Side-chain replacements in an antibody Fv modelled against CysO

The target was the sulfur carrier protein CysO: MKMKITVRAFADYREIIGKEMELLLPAEKTIGGLLADLGDRYPNLRREMFTPAGELKEFINIFINGRNIAFLKNMATPLSDGDIIALFPPVAGG

The starting Fv had a heavy chain (HC) and a light chain (LC), each numbered sequentially: VH: EVQLVQSGAEVKKPGASVKVSCKASGYTSEDDTLHWVRQAPGQGLEWIGYIMPHYEYPTYRRKFQGRVTMTADTSTSTVYMELSSLRSEDTAVYYCARQTLDEETRKEEYYWGQGTLVTVSS VL: DVQVTQSPSSLSASVGDRVTITCRSSQSLQSSFGRNYLSWYLHKPGKAPQLLIYEASNRASGVPDRFSGSGSGTDFTLTISSLQPEDFATYYCQQRYSGPFTFGQGTKVEIK

The predicted pose of the binder on its target:
């Protein structure tokens, strides 16, 4: 079963992936898996979001349906059909 | 055009808490950030953290984690910063600052409140 | 944490002088897009700080042409081409590339 996920990017992330994209993903996919896939497609995004050790950089904000993943299961948070993901860099607008 | 008005000066004893407000006029953007910066007497500027008011989601500098709470009331366009377990070294002028970016022009605007003096003394 | 260090800590100058202040970062502030997330502020006692320069070289709205910023990566400069009486203040750089968004220690510009 495939899920339809909407990804909205803000600030500099828009210059990498555009304002919005829709993706079809396996039903087992997590936010961490999605970000890894995006990083594979867009190396500049990976460099901006992750340390060399592969950890998400501080102050990056990732929201699923308006709720920050910090209040969910962080990178292990499962995705659901129709989820809207918002990606903000550490400096909104910069 | 945005104007930020902060609450008035406060005098507190060590161990107390203080809550400073920052009210914006004309504030509506979901991707704006509102930062808090302080300056102790004779010291430079110190960044405390920020909140994304639309998402009501704060981010704090590690130094302040556990003592600071930032909240937003979007119905009144007001952001609050509460600092608990006050010490004399928390005496400072506290500023709120709203950051906006026009994504088409990449122009960055930074609007500051007038500052709030918090004095912590016995 | 990224540290930024200003030089000098203070200076004395006369009206009309060219003033140069430097800011050095412990890490590169340049993104993969080539943008450098370094801001400059002016601060006078009793007033809120004022943004002068953002992204290393962009003048903020309403800031006079005598203020200019340059540099990239780890080394940045604020230049005041002809110092005016209202320019006697303390100047701060701030990195905005990696949280926490740290300030330099400040550079006080005083009248000679």
């Amino acid at each position: 079963m495939k899920m339809k996920i909407t990804v909205r990017a803000f600030a500099d992330y828009r210059e990498i992936i555009g304002k919005e994209m829709e993706l079809l993903l396996p039903a087992e996919k997590t936010i961490g898996g999605l970000l890894a896939d995006l990083g594979d497609r867009y190396p500049n995004l990976r460099r901006e979001m992750f340390t060399p050790a592969g950890e998400l950089k501080e102050f990056i904000n990732i929201f699923i349906n308006g709720r920050n993943i910090a209040f969910l299961k962080n990178m292990a948070t499962p995705l659901s059909d129709g989820d809207i993901i918002a990606l903000f860099p550490p400096v909104a607008g910069g | 055009e945005v104007q930020l008005v902060q609450s008035g000066a406060e005098v507190k004893k060590p161990g107390a808490s203080v809550k400073v407000s920052c009210k914006a006029s004309g504030y509506t953007s979901e991707d704006d950030t509102l930062h808090w910066v302080r300056q102790a007497p004779g010291q430079g500027l110190e960044w405390i953290g920020y909140i994304m008011p639309h998402y009501e989601y704060p981010t704090y500098r590690r130094k302040f984690q556990g003592r600071v709470t930032m909240t937003a009331d979007t119905s009144t366009s007001t952001v609050y910063m509460e600092l608990s377990s006050l010490r004399s070294e928390d005496t400072a002028v506290y500023y709120c600052a709203r950051q906006t970016l026009d994504e088409e022009t990449r122009k960055e605007e930074y609007y500051w409140g007038q500052g709030t003096l918090v004095t912590v003394s016995s | 944490d990224v540290q930024v260090t200003q030089s000098p800590s203070s200076l004395s100058a006369s009206v009309g002088d060219r003033v140069t202040i430097t800011c050095r970062s412990s890490q590169s502030l340049q993104s993969s897009f080539g943008r450098n997330y370094l801001s400059w502020y002016l601060h006078k006692p009793g007033k809120a700080p004022q943004l002068l320069i953002y992204e290393a070289s962009n003048r903020a709205s309403g800031v006079p042409d005598r203020f200019s910023g340059s540099g990239s990566g780890t080394d940045f400069t604020l230049t005041i081409s002809s110092l005016q009486p209202e320019d006697f203040a303390t100047y701060y750089c701030q990195q905005r590339y990696s949280g926490p968004f740290t300030f330099g220690q400040g550079t006080k510009v005083e009248i000679k």

All structures and effects described here were computed predictions, unverified by measurement.

When HC Glu103 to Met was introduced, the predicted complex was much weaker. The glutamate had formed a salt bridge with CysO Arg14 and a hydrogen bond to the backbone of CysO Ala11. Methionine lacks the carboxylate for these bonds, a plausible cause, although the mutant could not be placed reliably.

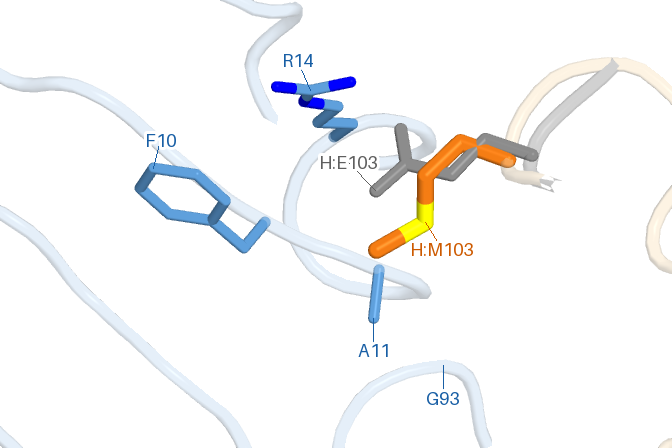
HC Glu103 to Met, overlaid on the earlier pose, with the old side chain gray, the new one orange and CysO residues, including Ala11 and Arg14, blue. In every panel, a dashed line is a polar contact in that particular model; a bond that most other predictions lack is treated as absent in the text.

The mutant combining LC Phe33 to Trp and LC Arg35 to Tyr was predicted to bind worse. Phe33 had rested against CysO Asp12, Glu15 and Ile16, while Arg35 paired with both acids. Losing that positive charge may have mattered, but the new pose was uncertain and the replacements were not separated.

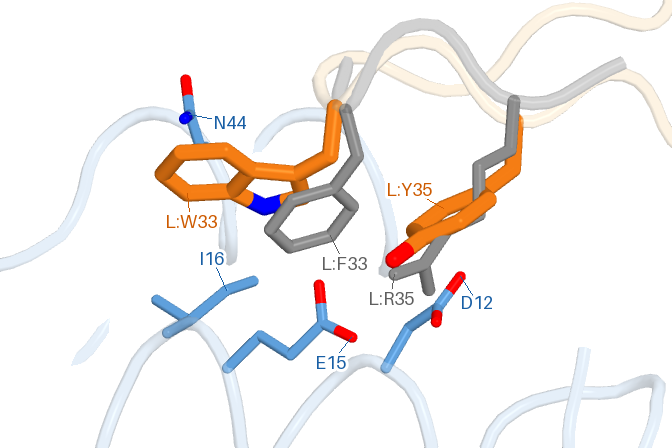
LC Phe33 to Trp and Arg35 to Tyr, overlaid on the earlier pose near CysO Asp12, Glu15 and Ile16.

Applied together, HC Asp31 to Ala and HC Thr33 to Leu were predicted to be highly beneficial. Position 31 exchanged contacts with CysO Phe10 and Phe88 for one with Gly94, and Leu33 packed against CysO Ala92, which threonine had only grazed. HC Leu101 also reached CysO Gly94, while HC Glu103 lost its salt bridge. Removing a charge from an aromatic patch and adding nonpolar contact with the target's tail could each have helped. This mutant became the current lead.

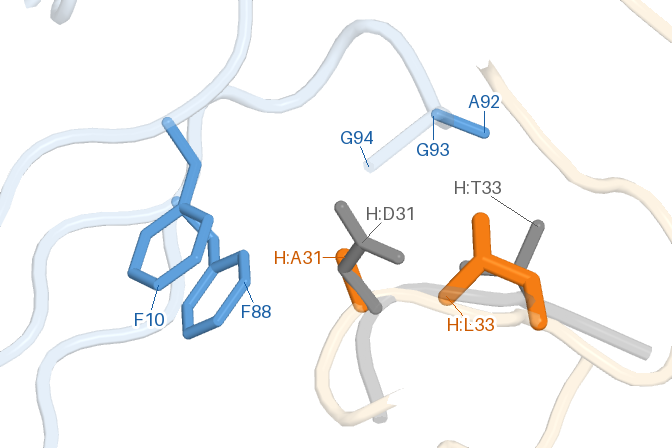
HC Asp31 to Ala and Thr33 to Leu, with CysO Phe10, Phe88, Ala92 and Gly94.

Once LC Phe33 to Arg and LC Tyr37 to Trp were introduced, the Fv became a weaker predicted binder than the current lead. Arg33 left CysO Asp12 and Ile16 to pair with Glu48. Trp37 touched CysO Gly93, giving up tyrosine's hydrogen bond to Asp12 and contact with Val91. The pose shifted, and the new salt bridge apparently did not repay the losses.

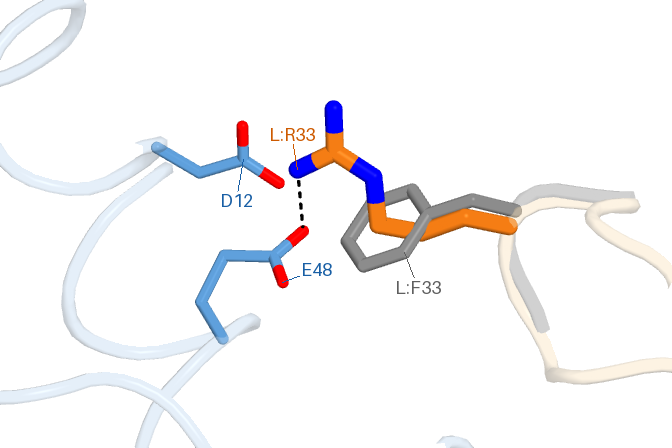
LC Phe33 to Arg near CysO Asp12 and Glu48, with the earlier binder overlaid on the new pose.

With HC Glu30 to Arg, the modelled complex was much weaker. Glutamate had paired with CysO Arg8 and lain against Phe10. The replacement put two positive charges close together, probably turning attraction into repulsion.

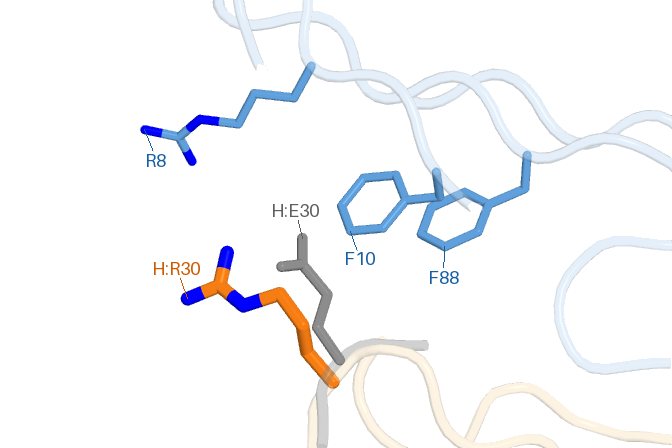
HC Glu30 to Arg beside CysO Arg8, Phe10 and Phe88.

The mutant carrying HC Glu103 to Leu and HC Arg106 to Val was computed to bind worse. Glu103 had hydrogen-bonded to the CysO Ala11 backbone, and Arg106 had formed salt bridges with CysO Asp12 and Glu15. Neither nonpolar replacement kept a consistent contact. New salt bridges from HC Asp102 and Glu104 to CysO Arg14 and Lys19, respectively, seemed insufficient to compensate.

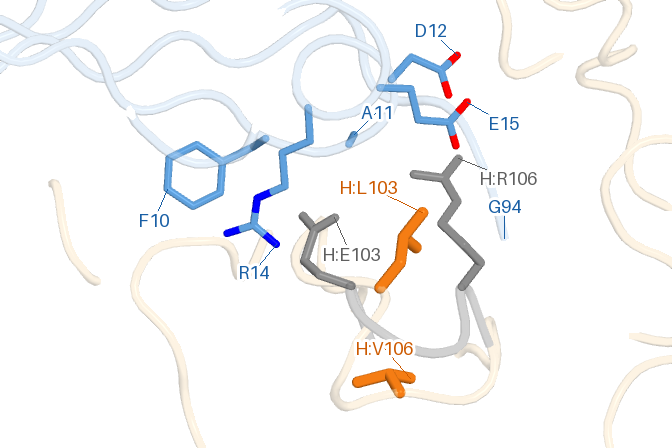
HC Glu103 to Leu and Arg106 to Val, with CysO Ala11, Asp12, Arg14 and Glu15.

Applied to the current lead, LC Ser32 to Gly was predicted to be about neutral and was not kept. The side-chain hydrogen bond to CysO Glu48 disappeared but the backbone one survived, suggesting that the hydroxyl was dispensable.

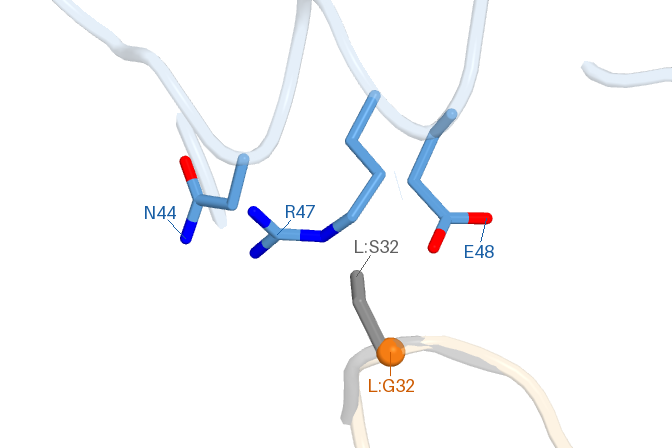
LC Ser32 to Gly near CysO Asn44, Arg47 and Glu48.

Once HC Tyr55 to Ile was introduced, the Fv became a much weaker binder in the model. Tyrosine had covered CysO Phe63, Gly66 and Phe88. A shorter, branched side chain may be unable to span this aromatic patch, though no reliable pose was available to confirm it.

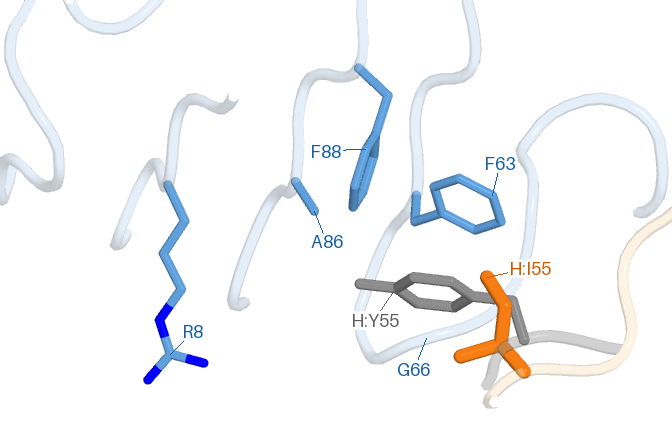
HC Tyr55 to Ile, with CysO Phe63, Gly66 and Phe88.

When HC Tyr50 to Thr and HC Leu101 to Tyr were introduced, the predicted complex was far weaker. Thr50 lost the hydrogen bond to CysO Asn61 and only brushed Val91. Tyr101 kept leucine's contact with CysO Ala11 but not those with Gly93 and Gly94. The pose moved, and HC Trp47 and Thr59 lost contact with CysO Phe59. Either replacement could have been responsible.

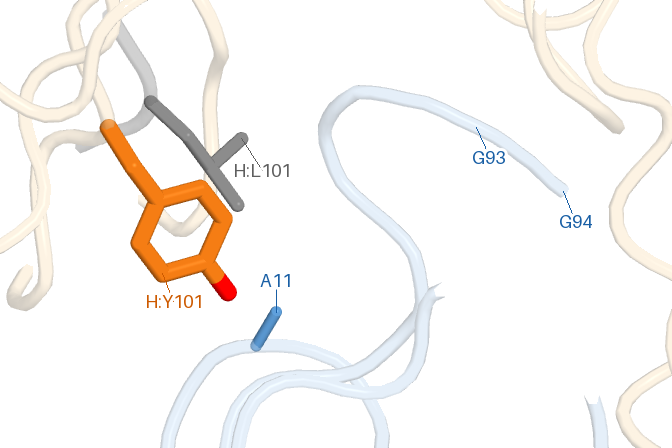
HC Leu101 to Tyr near CysO Ala11, Gly93 and Gly94.

The mutant with HC Gln99 to Ile and LC Arg96 to Met was expected to bind about as well as the current lead and was not retained. Ile99 lost glutamine's hydrogen bond to the CysO Ala92 backbone. Met96 packed against that alanine, whereas arginine had only skimmed CysO Val91. The effects may have cancelled, or both been small.

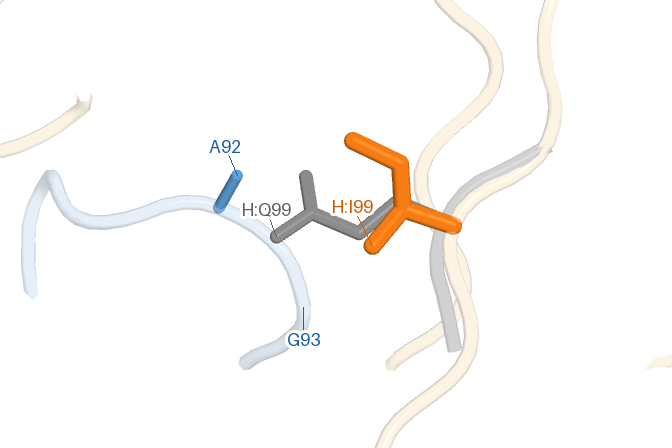
HC Gln99 to Ile beside CysO Ala92 and Gly93.

HC Tyr57 to Arg was predicted to be strongly detrimental. Tyrosine had lain across CysO Asn61, Phe63, Asn68 and Phe71, of which arginine retained only Phe63 and Asn68. A flexible, charged chain probably suited this uncharged surface less well than a flat ring.

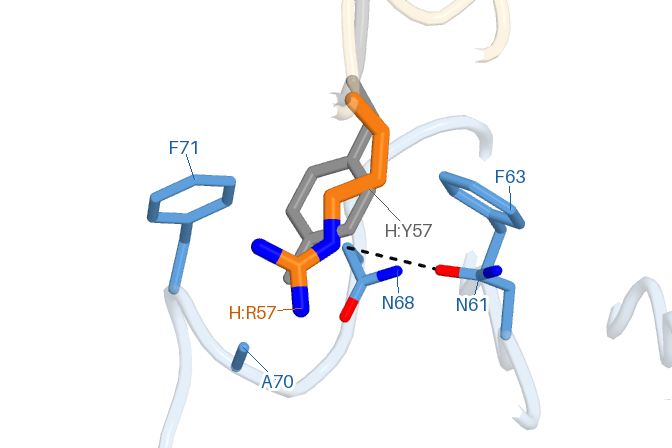
HC Tyr57 to Arg, with CysO Asn61, Phe63, Asn68 and Phe71.

Once HC Thr59 to Tyr was introduced, the Fv became a far weaker predicted binder. Both side chains touched CysO Phe59, but HC Trp47 lost its contact with that ring, and HC Leu101 lost CysO Gly94. The larger residue may have crowded the site.

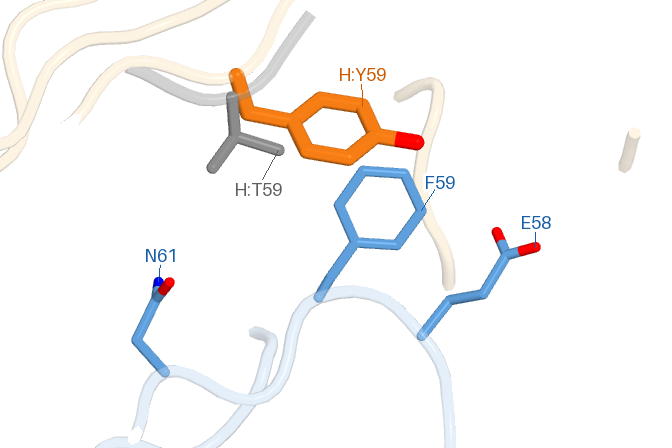
HC Thr59 to Tyr near CysO Glu58, Phe59 and Asn61.

When HC Tyr50 to Arg and LC Tyr37 to Asn were introduced, the computed complex was weaker. Arg50 traded the hydrogen bond to CysO Asn61 for bonds to the backbones of CysO Phe59 and Pro90. The shorter Asn37 lost the bond to CysO Asp12 and scarcely reached Val91. Either tyrosine, or both, may have supplied a better-placed polar group.

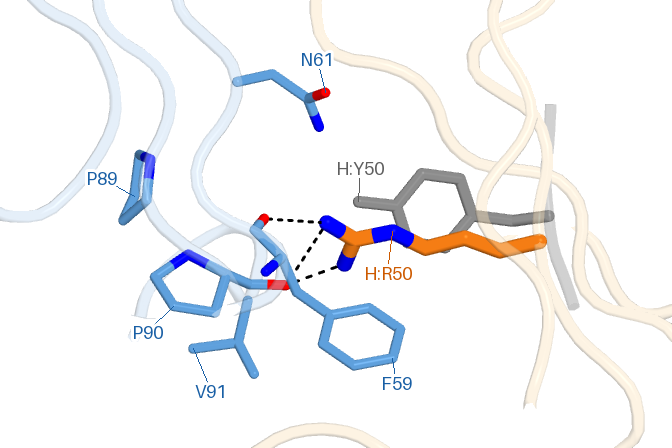
HC Tyr50 to Arg, with CysO Phe59, Asn61 and Pro90.

The LC Phe101 to Ile mutant was predicted to bind about equally well and was not adopted. Contact moved from CysO Pro90 to Val91, with gains and losses nearby along the target's tail, suggesting that either hydrophobic shape could serve.

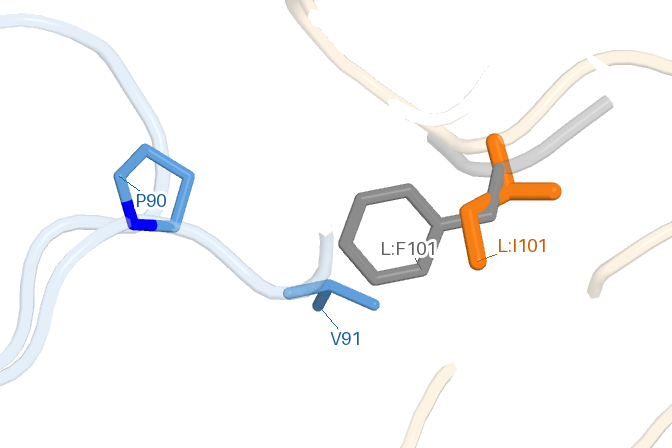
LC Phe101 to Ile beside CysO Pro90 and Val91.

Applied to the current lead, HC Thr59 to Val was predicted to be roughly neutral, and threonine was kept. Valine, similar in size and branching, preserved the contact with CysO Phe59. Taken with the tyrosine result, this implied that size mattered more than the hydroxyl.

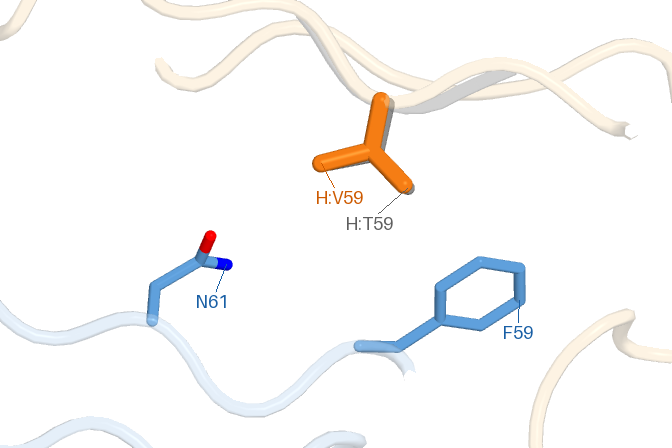
HC Thr59 to Val near CysO Phe59 and Asn61.

Once HC Arg106 to His was introduced, the Fv became a weaker binder in the model. Histidine touched CysO Gly94 but lost the salt bridges to Asp12 and Glu15, and HC Glu103 lost its bond to CysO Ala11. Being shorter and mostly uncharged, histidine was presumably a poor partner for the two acids.

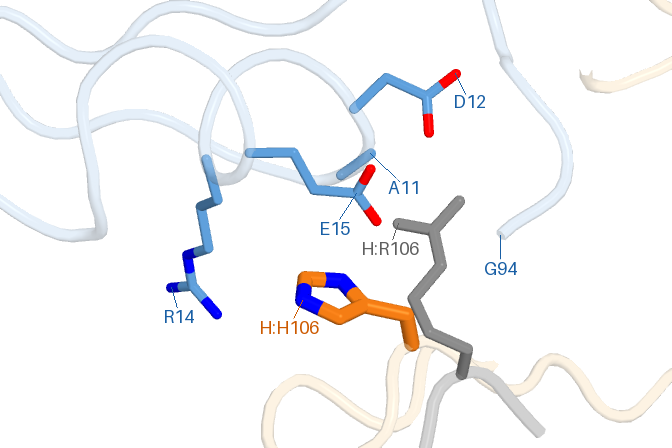
HC Arg106 to His, with CysO Asp12, Glu15 and Gly94.

When LC Phe33 to Leu was introduced, the predicted complex was tighter. Leucine kept the contacts with CysO Asp12 and Ile16 and added Glu15. LC Ser31 gained a hydrogen bond to CysO Asp12, LC Ser32 reached CysO Asn44, and HC Arg106 touched CysO Ala11. The smaller hydrophobic side chain may have let the loop settle against the helix. This replacement was retained.

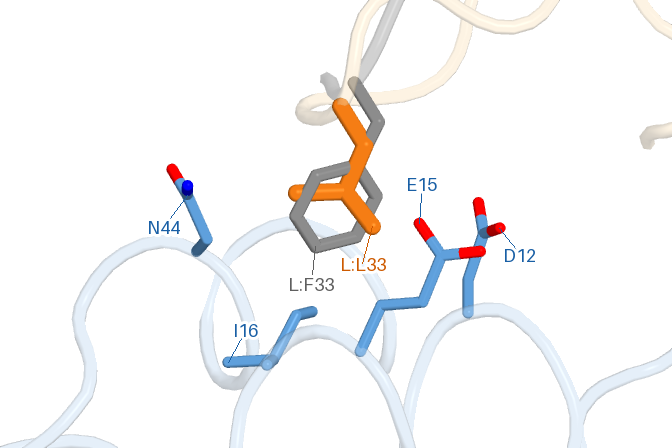
LC Phe33 to Leu near CysO Asp12, Glu15, Ile16 and Asn44.

The best design, predicted to bind far better than the starting Fv, combined HC Ala31, HC Leu33 and LC Leu33: VH: EVQLVQSGAEVKKPGASVKVSCKASGYTSEADLLHWVRQAPGQGLEWIGYIMPHYEYPTYRRKFQGRVTMTADTSTSTVYMELSSLRSEDTAVYYCARQTLDEETRKEEYYWGQGTLVTVSS VL: DVQVTQSPSSLSASVGDRVTITCRSSQSLQSSLGRNYLSWYLHKPGKAPQLLIYEASNRASGVPDRFSGSGSGTDFTLTISSLQPEDFATYYCQQRYSGPFTFGQGTKVEIK

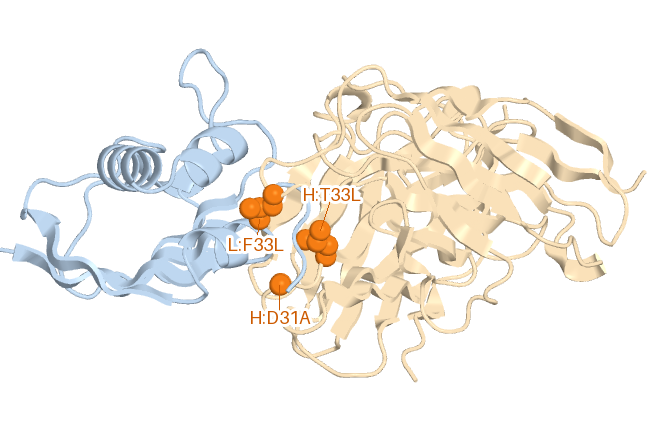
The whole final complex, with CysO pale blue, the Fv pale orange and side chains differing from the start as orange spheres.

Overall, the predictions favored aromatic rings at HC 55 and 57 over the surface around CysO Phe63, and complementary charges nearby: HC Glu30 for CysO Arg8, HC Glu103 near CysO Ala11 and Arg14, and HC Arg106 for CysO Asp12 and Glu15. LC Arg35, LC Tyr37 and HC Tyr50 also appeared worth keeping, although they were changed only in double mutants.

Among nonpolar contacts, the predictions favored HC Ala31 and Leu33 as a pair, leucine at LC 33, and a small branched residue at HC 59, with some latitude at LC 32 and LC 101. They disfavored reversing or removing the matched charges, replacing the rings at HC 55 and 57, and adding bulk at HC 59.